# Substitutions in a minibinder against a carrier domain-containing protein

The target is a carrier domain-containing protein from Actinomycetes.

Target sequence: MQFMADAASVQQVEEQPRLIGLVRSAWRDTLGYDTPDDDTSFFDAGGDSFVLISLIAKMAKSSGITITPVDVLRAPTIRAQAALLDRMRDDDRGEPR

Starting binder sequence: MKPEIRLLLDFAARVSRDLGGFLERAAKGELAPLYSEEQIVLKSKQRVAMLENIFEEIEKEVRN

Predicted structure:
């Protein structure tokens, strides 16, 4: 059946929306509001060094992956952070899915 | 200067300004209604750890 033939593709699609949702939720809990889209920079949305600590902690709790402040600088949007978590899950030797 | 190092230095400068402003307000007693002394120390040390992370990344870029 076509669904079974696309199982890997369906899994990829479901994981991407799940990771974006996970990061979006961490941003909302940290900033106190929903940004207008997933391409707004954390630092433009009112994120500063104090709020950044909370974001990293919430994302680590939700995803099992700890990223650094420089990781956020290099991936400053919800979409970029979800993509980063996806890459780190694939490359992370200590954090299996 | 490598563009990545410039970016990292700008980030370090921003974190340093945040820490400096926080410490100045703490010293003036302006944070006392919001944070305990233990929280002030914790939040300050978290910024020191951020600066350490930034400089670790700068060192990596210098070695490349």
């Amino acid at each position: 059946m076509q669904f079974m033939a696309d199982a890997a593709s369906v899994q990829q699609v479901e994981e991407q929306p799940r990771l974006i949702g996970l990061v979006r939720s961490a941003w909302r809990d940290t900033l106190g509001y929903d940004t207008p889209d997933d391409d707004t920079s954390f630092f433009d949305a009112g994120g500063d060094s104090f709020v950044l600590i909370s974001l990293i902690a919430k994302m680590a709790k939700s995803s099992g992956i700890t990223i650094t402040p420089v990781d956020v600088l290099r991936a400053p949007t919800i979409r970029a952070q979800a993509a980063l978590l996806d890459r780190m899950r694939d490359d992370d030797r200590g954090e299996p899915r | 200067m490598k563009p990545e190092i410039r970016l990292l230095l700008d980030f370090a400068a921003r974190v340093s300004r945040d820490l400096g402003g926080f410490l100045e307000r703490a010293a003036k007693g302006e944070l006392a209604p919001l944070y305990s002394e233990e929280q002030i120390v914790l939040k300050s040390k978290q910024r020191v750890a951020m600066l350490e992370n930034i400089f670790e990344e700068i060192e990596k870029e210098v070695r490349n």

All structures and binding outcomes described here are computed predictions, not measurements.

## Variant 1: Phe22 to Tyr

With the binder carrying Phe22 to Tyr, the predicted complex appears about as stable as that of the starting design, our initial reference. Either ring, projecting from helix 1, rests against target Phe50, so the added hydroxyl seems to offer little. Binder Arg47 loses a hydrogen bond to the backbone of that same target residue, at no evident cost. The reference keeps Phe22.

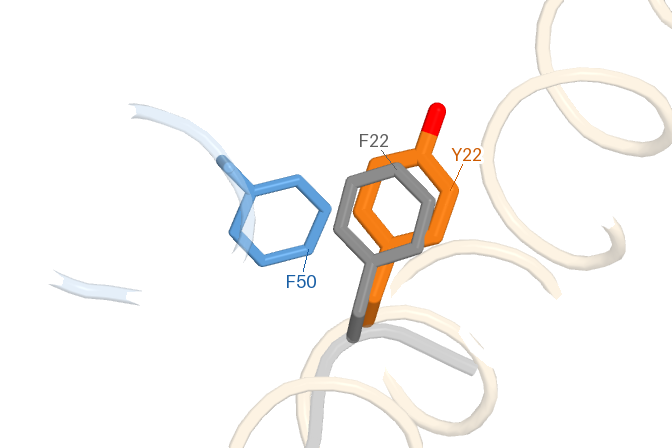
Binder Phe22 to Tyr beside target Phe50, with the old side chain in gray, the new one in orange and the target in blue. Each close-up shows one of several predicted models, with close polar atoms joined by dashes; the text goes by what most predictions agree on, which may be fewer bonds.

## Variant 2: Asp18 to Lys and Arg47 to Pro

Modeled here are Asp18 to Lys and Arg47 to Pro, which together appear to impair binding severely. In the reference, binder Asp18 in helix 1 and Arg47 in helix 3 hydrogen-bond to target Ser49 and lie against target Phe50. The variant cannot be placed reliably on the target, so its contacts are unknown. Proline may distort helix 3 while removing hydrogen-bond donors, but its effect cannot be separated from the charge reversal at position 18. Neither substitution is kept.

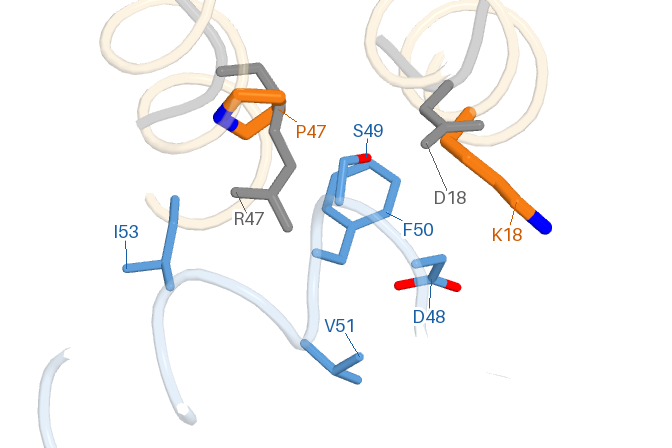
Binder Asp18 to Lys and Arg47 to Pro, with target Asp48, Ser49, Phe50, Val51 and Ile53.

## Variant 3: Glu4 to Asp and Phe11 to Leu

The variant with Glu4 to Asp and Phe11 to Leu looks, in the prediction, like a large step backward. On helix 1 of the reference, Glu4 forms a salt bridge with target Arg74, and Phe11 nestles against target Phe43, Pro69 and Leu73. No dependable bound arrangement emerges for the variant. Both replacements keep the general chemistry but are smaller, which suggests that reach matters at one or both sites. The reference stands.

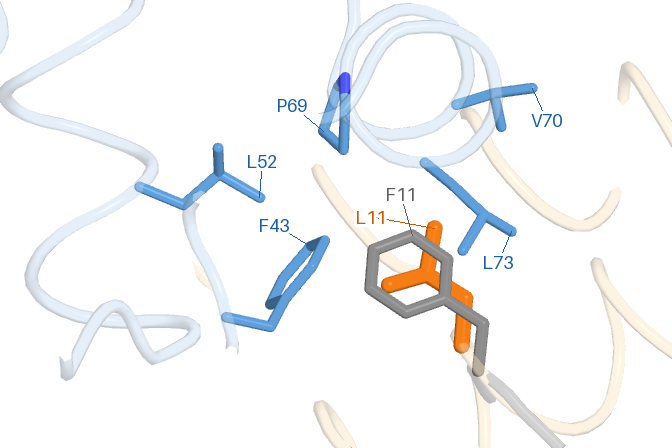
Binder Phe11 to Leu, with target Phe43, Leu52, Pro69, Val70 and Leu73.

## Variant 4: Arg47 to Gln and Asn53 to Glu

With Arg47 to Gln and Asn53 to Glu, both in helix 3, the modeled interaction is reinforced. Binder Gln47 still hydrogen-bonds to target Ser49 and lies against target Ser49 and Phe50, though without arginine's bonds to their backbone. Binder Asn53 bonds to the backbone of target Val70, whereas its replacement only grazes target Thr68 and Pro69. Binder Lys43 newly meets target Phe50.

These contacts do not readily explain the gain, and neither substitution can be credited alone. Both pass into the new reference.

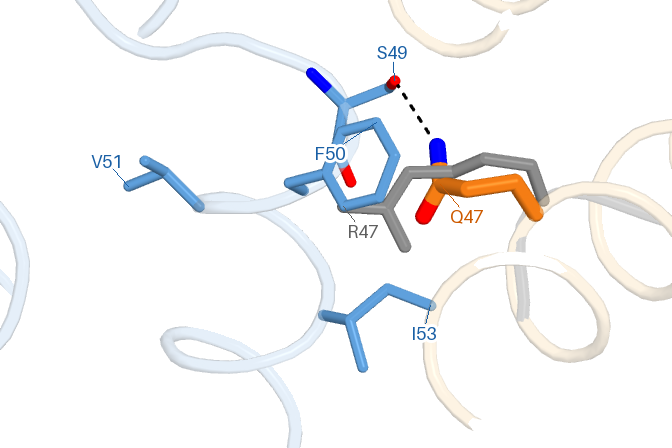
Binder Arg47 to Gln, with target Ser49, Phe50, Val51 and Ile53.

## Variant 5: Met50 to Ile

Upon changing Met50 to Ile, the complex is predicted to form more readily. From helix 3, methionine touches target Ser49, Leu52, Ile53 and Pro69, and isoleucine retains only Ile53 and Pro69. Its neighbors gain, however: binder Phe11 reaches target Val70, and binder Glu53 hydrogen-bonds to target Thr68 and the backbone of Val70. A shorter, less flexible hydrophobic side chain may let the surrounding interface settle more closely. Ile50 joins the reference.

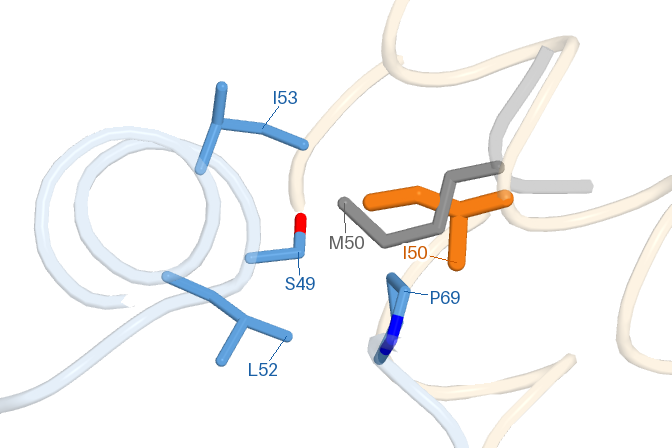
Binder Met50 to Ile, with target Ser49, Leu52, Ile53 and Pro69.

## Variant 6: Phe22 to Asp

Per the model, Phe22 to Asp probably lowers affinity sharply. Aspartate still touches target Phe50, but a small charged group is presumably a poor partner for that nonpolar ring. Other contacts also lapse: binder Phe11 with target Val70, binder Asp18 with target Phe50, and a hydrogen bond that binder Gln47 makes to the target Ser49 backbone in the current reference. Phe22 stays.

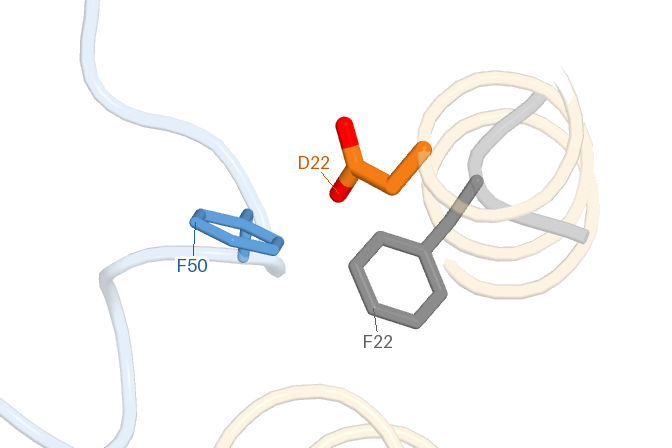
Binder Phe22 to Asp, with target Phe50.

## Variant 7: Glu53 to Val

Carrying Glu53 to Val, the binder forms a predicted complex that appears less stable than the reference. Glutamate hydrogen-bonds to target Thr68 and the backbone of Val70. Valine's side chain cannot do so and merely brushes target Val70, with which binder Phe11 also loses contact. This site seems to reward a polar group with enough reach, so Glu53 is retained.

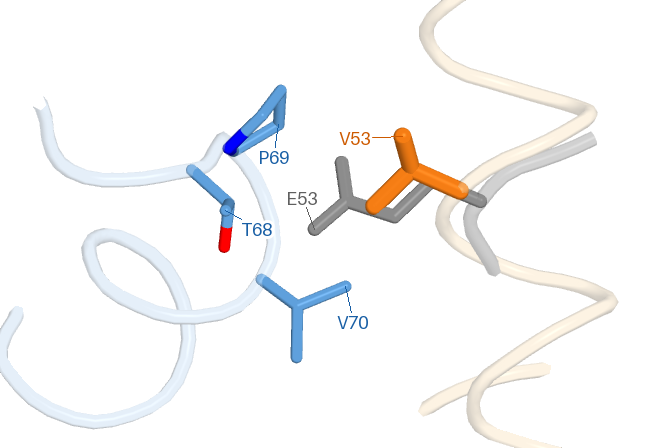
Binder Glu53 to Val, with target Thr68, Pro69 and Val70.

## Variant 8: Ile50 to Trp

The substitution modeled in this case is Ile50 to Trp, and it appears to weaken binding greatly. Binder Ile50 fits against target Ile53 and Pro69, while the tryptophan variant yields no trustworthy placement. A plausible reading is that the bulky indole overfills the space and holds the surfaces apart. The reference keeps Ile50.

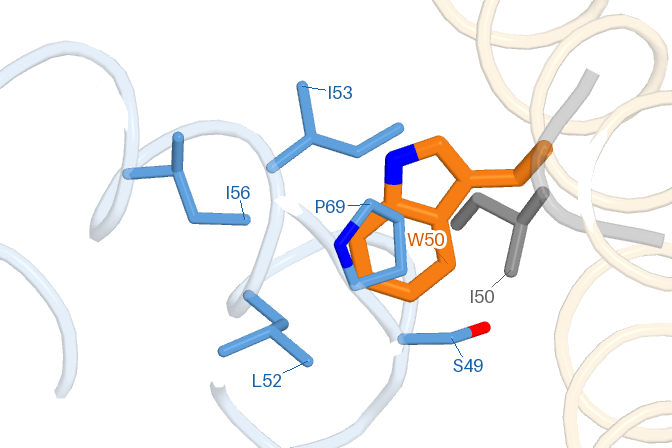
Binder Ile50 to Trp, with target Ser49, Leu52, Ile53, Ile56 and Pro69.

## Variant 9: Phe22 to Ile

The Phe22 to Ile variant looks like a major setback in the model. Isoleucine contacts target Phe50 just as phenylalanine does, so the contacts alone do not explain the drop. Since tyrosine is tolerated here while aspartate and isoleucine are not, the likely requirement is a broad aromatic ring, and hydrophobicity alone seems insufficient. The substitution is dropped.

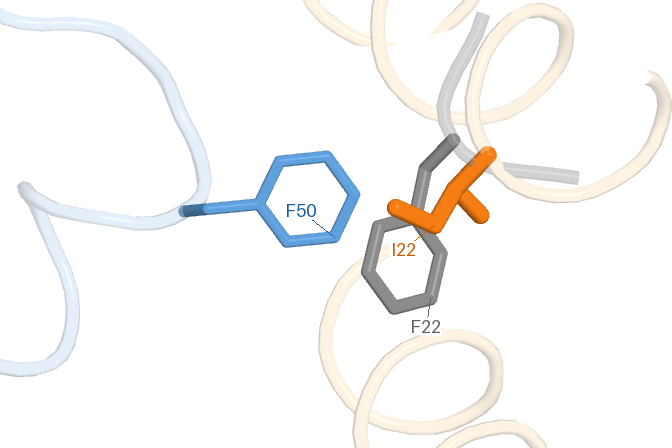
Binder Phe22 to Ile, with target Phe50.

## Variant 10: Phe11 to Val and Ile50 to Phe

Due to Phe11 to Val and Ile50 to Phe, the computed interaction is badly undermined. Binder Phe11 spans target Phe43, Pro69, Val70 and Leu73, of which valine reaches only Leu73. The new ring at binder position 50 adds target Leu52 and Leu73 to isoleucine's partners. Meanwhile, binder Leu7 and Leu8 part from target Leu73 and Val70, respectively, and binder Glu53 loses its bond to target Thr68.

Bulk added at one site apparently fails to replace bulk removed at the other, and may itself disturb the fit. Neither substitution is kept.

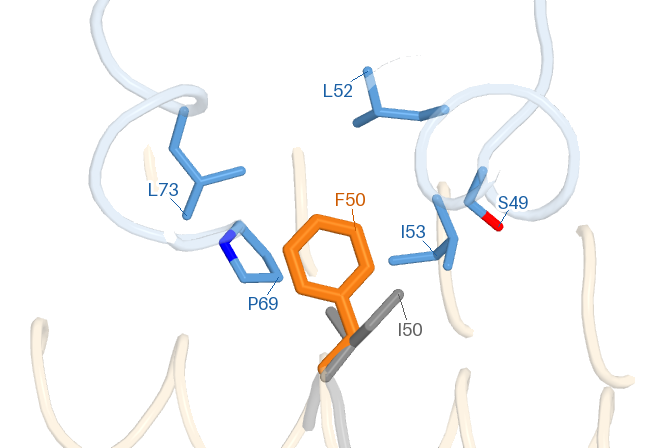
Binder Ile50 to Phe, with target Ser49, Leu52, Ile53, Pro69 and Leu73.

## Variant 11: Gln47 to Tyr

Upon changing Gln47 to Tyr, the complex is expected to form far less readily. Tyrosine still lies against target Ser49 and Phe50 but lacks glutamine's hydrogen bonds to the serine's side chain and backbone. Binder Lys43 gains a bond to the target Phe50 backbone, while binder Phe11 and Asp18 lose touch with target Val70 and Phe50, respectively. The rigid ring probably cannot position a polar group where the amide does. Gln47 remains.

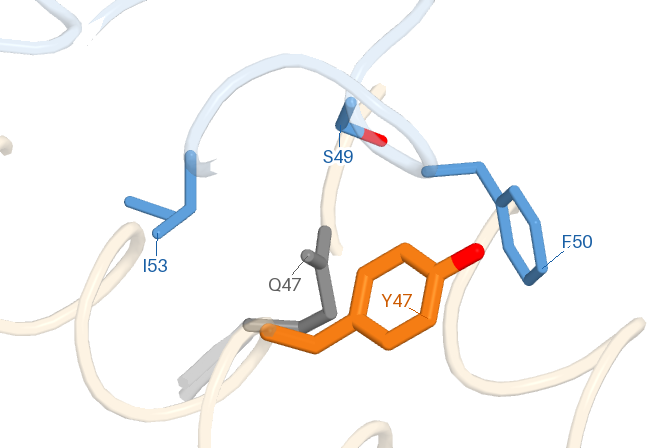
Binder Gln47 to Tyr, with target Ser49, Phe50 and Ile53.

## Variant 12: Val41 to Ile

According to the model, Val41 to Ile probably leaves affinity about the same. Neither side chain at this helix 3 position makes lasting contact with the target, which likely explains the indifference. Binder Asp18 no longer nestles against target Ser49, without apparent penalty. The reference is unchanged.

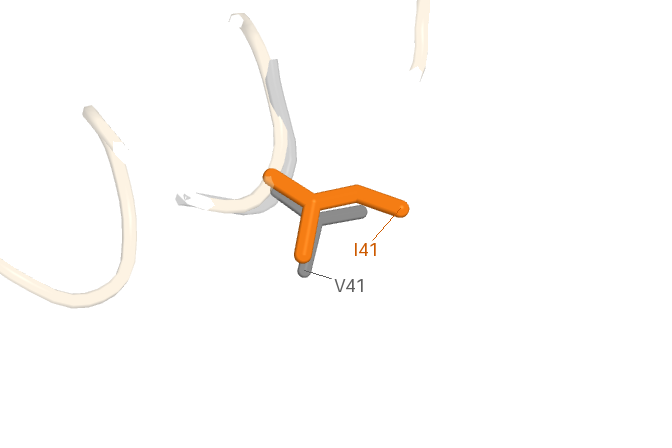
Binder Val41 to Ile, with no target residue near enough to be drawn.

## Variant 13: Glu4 to Asp and Ile54 to Glu

With the binder carrying Glu4 to Asp and Ile54 to Glu, the modeled complex appears much less stable than the reference. The shorter Asp4 scarcely reaches target Arg74, and the salt bridge disappears. In helix 3, Ile54 only skims target Val70, and glutamate brings a charge to the edge of nonpolar target Val70 and Leu73. Binder Glu53 also loses its hydrogen bonds, and binder Phe11 its contact with target Val70. Either substitution could be responsible, and both are set aside.

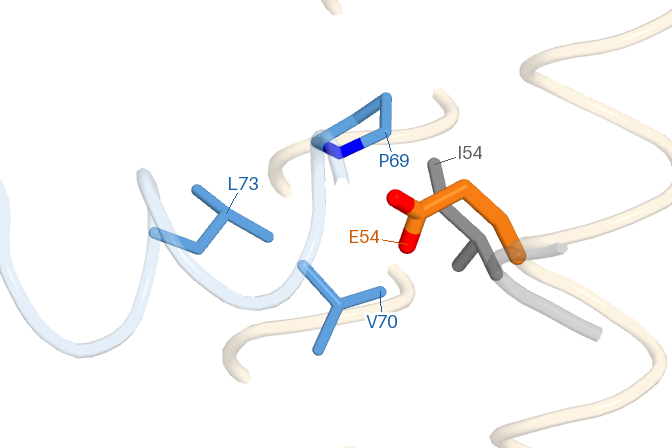
Binder Ile54 to Glu, with target Pro69, Val70 and Leu73.

## Variant 14: Gln39 to Glu

Modeled here is Gln39 to Glu, which appears to leave binding essentially unaffected. Neither residue at this helix 3 site engages the target consistently, so the added charge probably sits too far away to matter. The reference keeps Gln39.

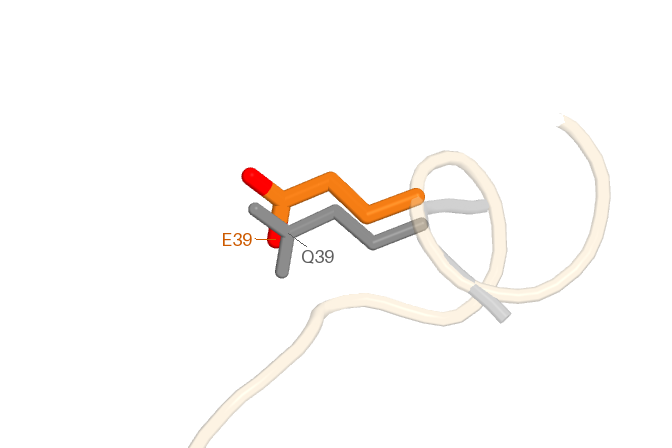
Binder Gln39 to Glu, with no target residue close enough to be shown.

## Variant 15: Phe11 to Leu and Asp18 to Ser

The variant combining Phe11 to Leu and Asp18 to Ser looks, as computed, like a long step backward. Leucine keeps target Leu73 but gives up target Phe43, Pro69 and Val70. Serine touches target Phe50 but lacks aspartate's hydrogen bonds to target Ser49, and binder Glu53 loses its bond to the target Val70 backbone. Each variant that shrinks binder Phe11 fares poorly, which implicates the ring, although none tests it alone. The reference stands.

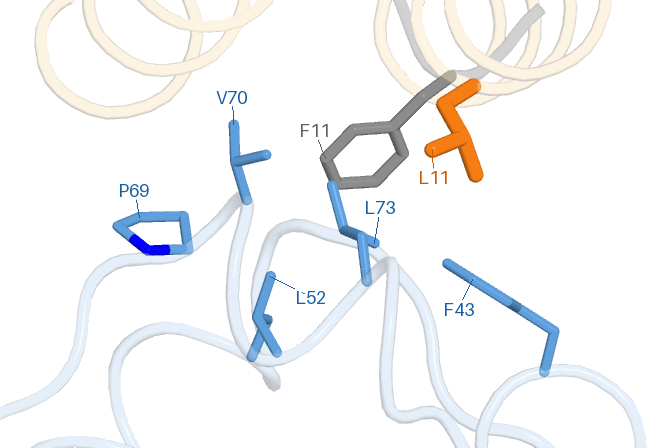
Binder Phe11 to Leu, with target Phe43, Leu52, Pro69, Val70 and Leu73.

## Variant 16: Asp18 to Gly

Due to Asp18 to Gly, the predicted interaction is strengthened. Binder Asp18 hydrogen-bonds to target Ser49 but also sits near the similarly charged target Asp48. Glycine gives up those bonds and hardly touches target Phe50. Binder Phe11, Arg14 and Lys43 also lose contact with target Val70, Phe43 and Phe50, respectively.

Relief of charge repulsion may outweigh these losses. Lysine and serine remove the negative charge too, but each comes with another substitution that could mask a benefit. Gly18 enters the reference.

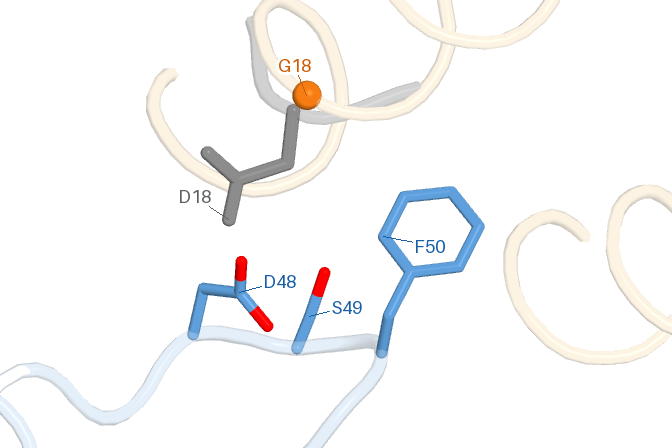
Binder Asp18 to Gly, with target Asp48, Ser49 and Phe50.

## Variant 17: Glu53 to Thr

Per the model, Glu53 to Thr probably lowers affinity. Glutamate lies against target Thr68 and Val70 and hydrogen-bonds to them, whereas threonine makes only glancing contact with Val70. Threonine is polar but, like valine, short and branched, so it probably cannot span the gap. Glu53 is retained.

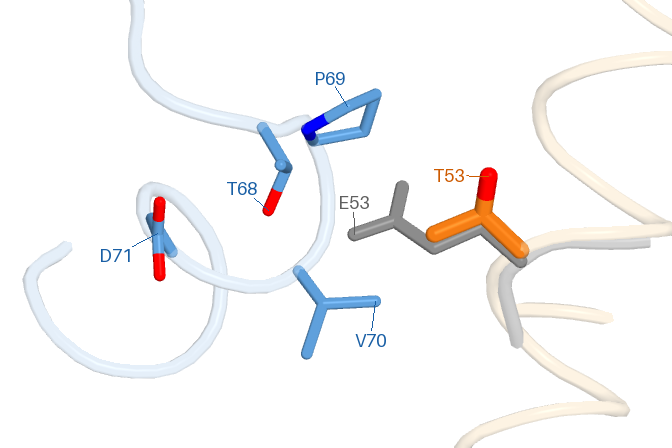
Binder Glu53 to Thr, with target Thr68, Pro69, Val70 and Asp71.

## The resulting design

The best design overall is variant 16, which carries Asp18 to Gly, Arg47 to Gln, Met50 to Ile and Asn53 to Glu. It is predicted to bind far better than the starting design, and its interface is modeled with confidence.

Final binder sequence: MKPEIRLLLDFAARVSRGLGGFLERAAKGELAPLYSEEQIVLKSKQQVAILEEIFEEIEKEVRN

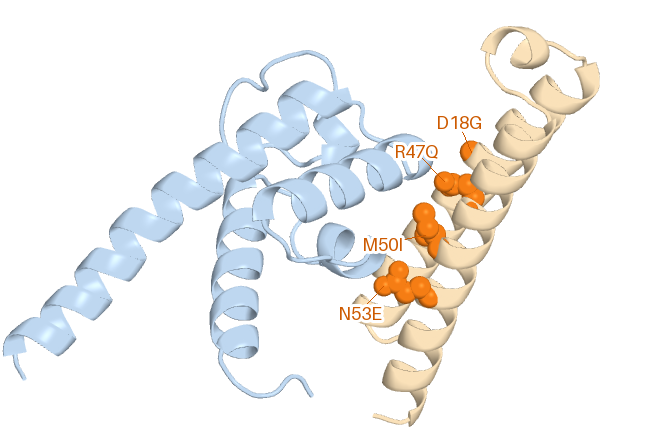
The whole final complex, with the target in pale blue, the binder in pale orange and the side chains that differ from the start as orange spheres.

## What this target wants from a binder

On binder helix 1, the predictions favor an aromatic ring at position 22 against target Phe50. They probably also favor phenylalanine at position 11 against target Phe43, Pro69 and Leu73, though that evidence comes from paired substitutions. Binder Leu7, Leu8 and Val15 extend the packing, and binder Glu4, together with Glu57 on helix 3, forms salt bridges with target Arg74. At binder position 18, near target Asp48, glycine is preferred to aspartate.

On helix 3, they favor a compact hydrophobic isoleucine at position 50 against target Ile53 and Pro69, with binder Gln46 also resting on target Ile53. Flexible polar side chains supply the hydrogen bonds: binder Gln47 to target Ser49, and binder Glu53 to target Thr68 and the Val70 backbone.

In the binder, the predictions argue against nonaromatic residues at position 22, tyrosine at 47, tryptophan at 50 and short branched residues at 53. Less certainly, they disfavor smaller side chains at 4 and 11, proline at 47, phenylalanine at 50 and a negative charge at 54. Conservative substitutions away from the interface, at 39 and 41, make little predicted difference.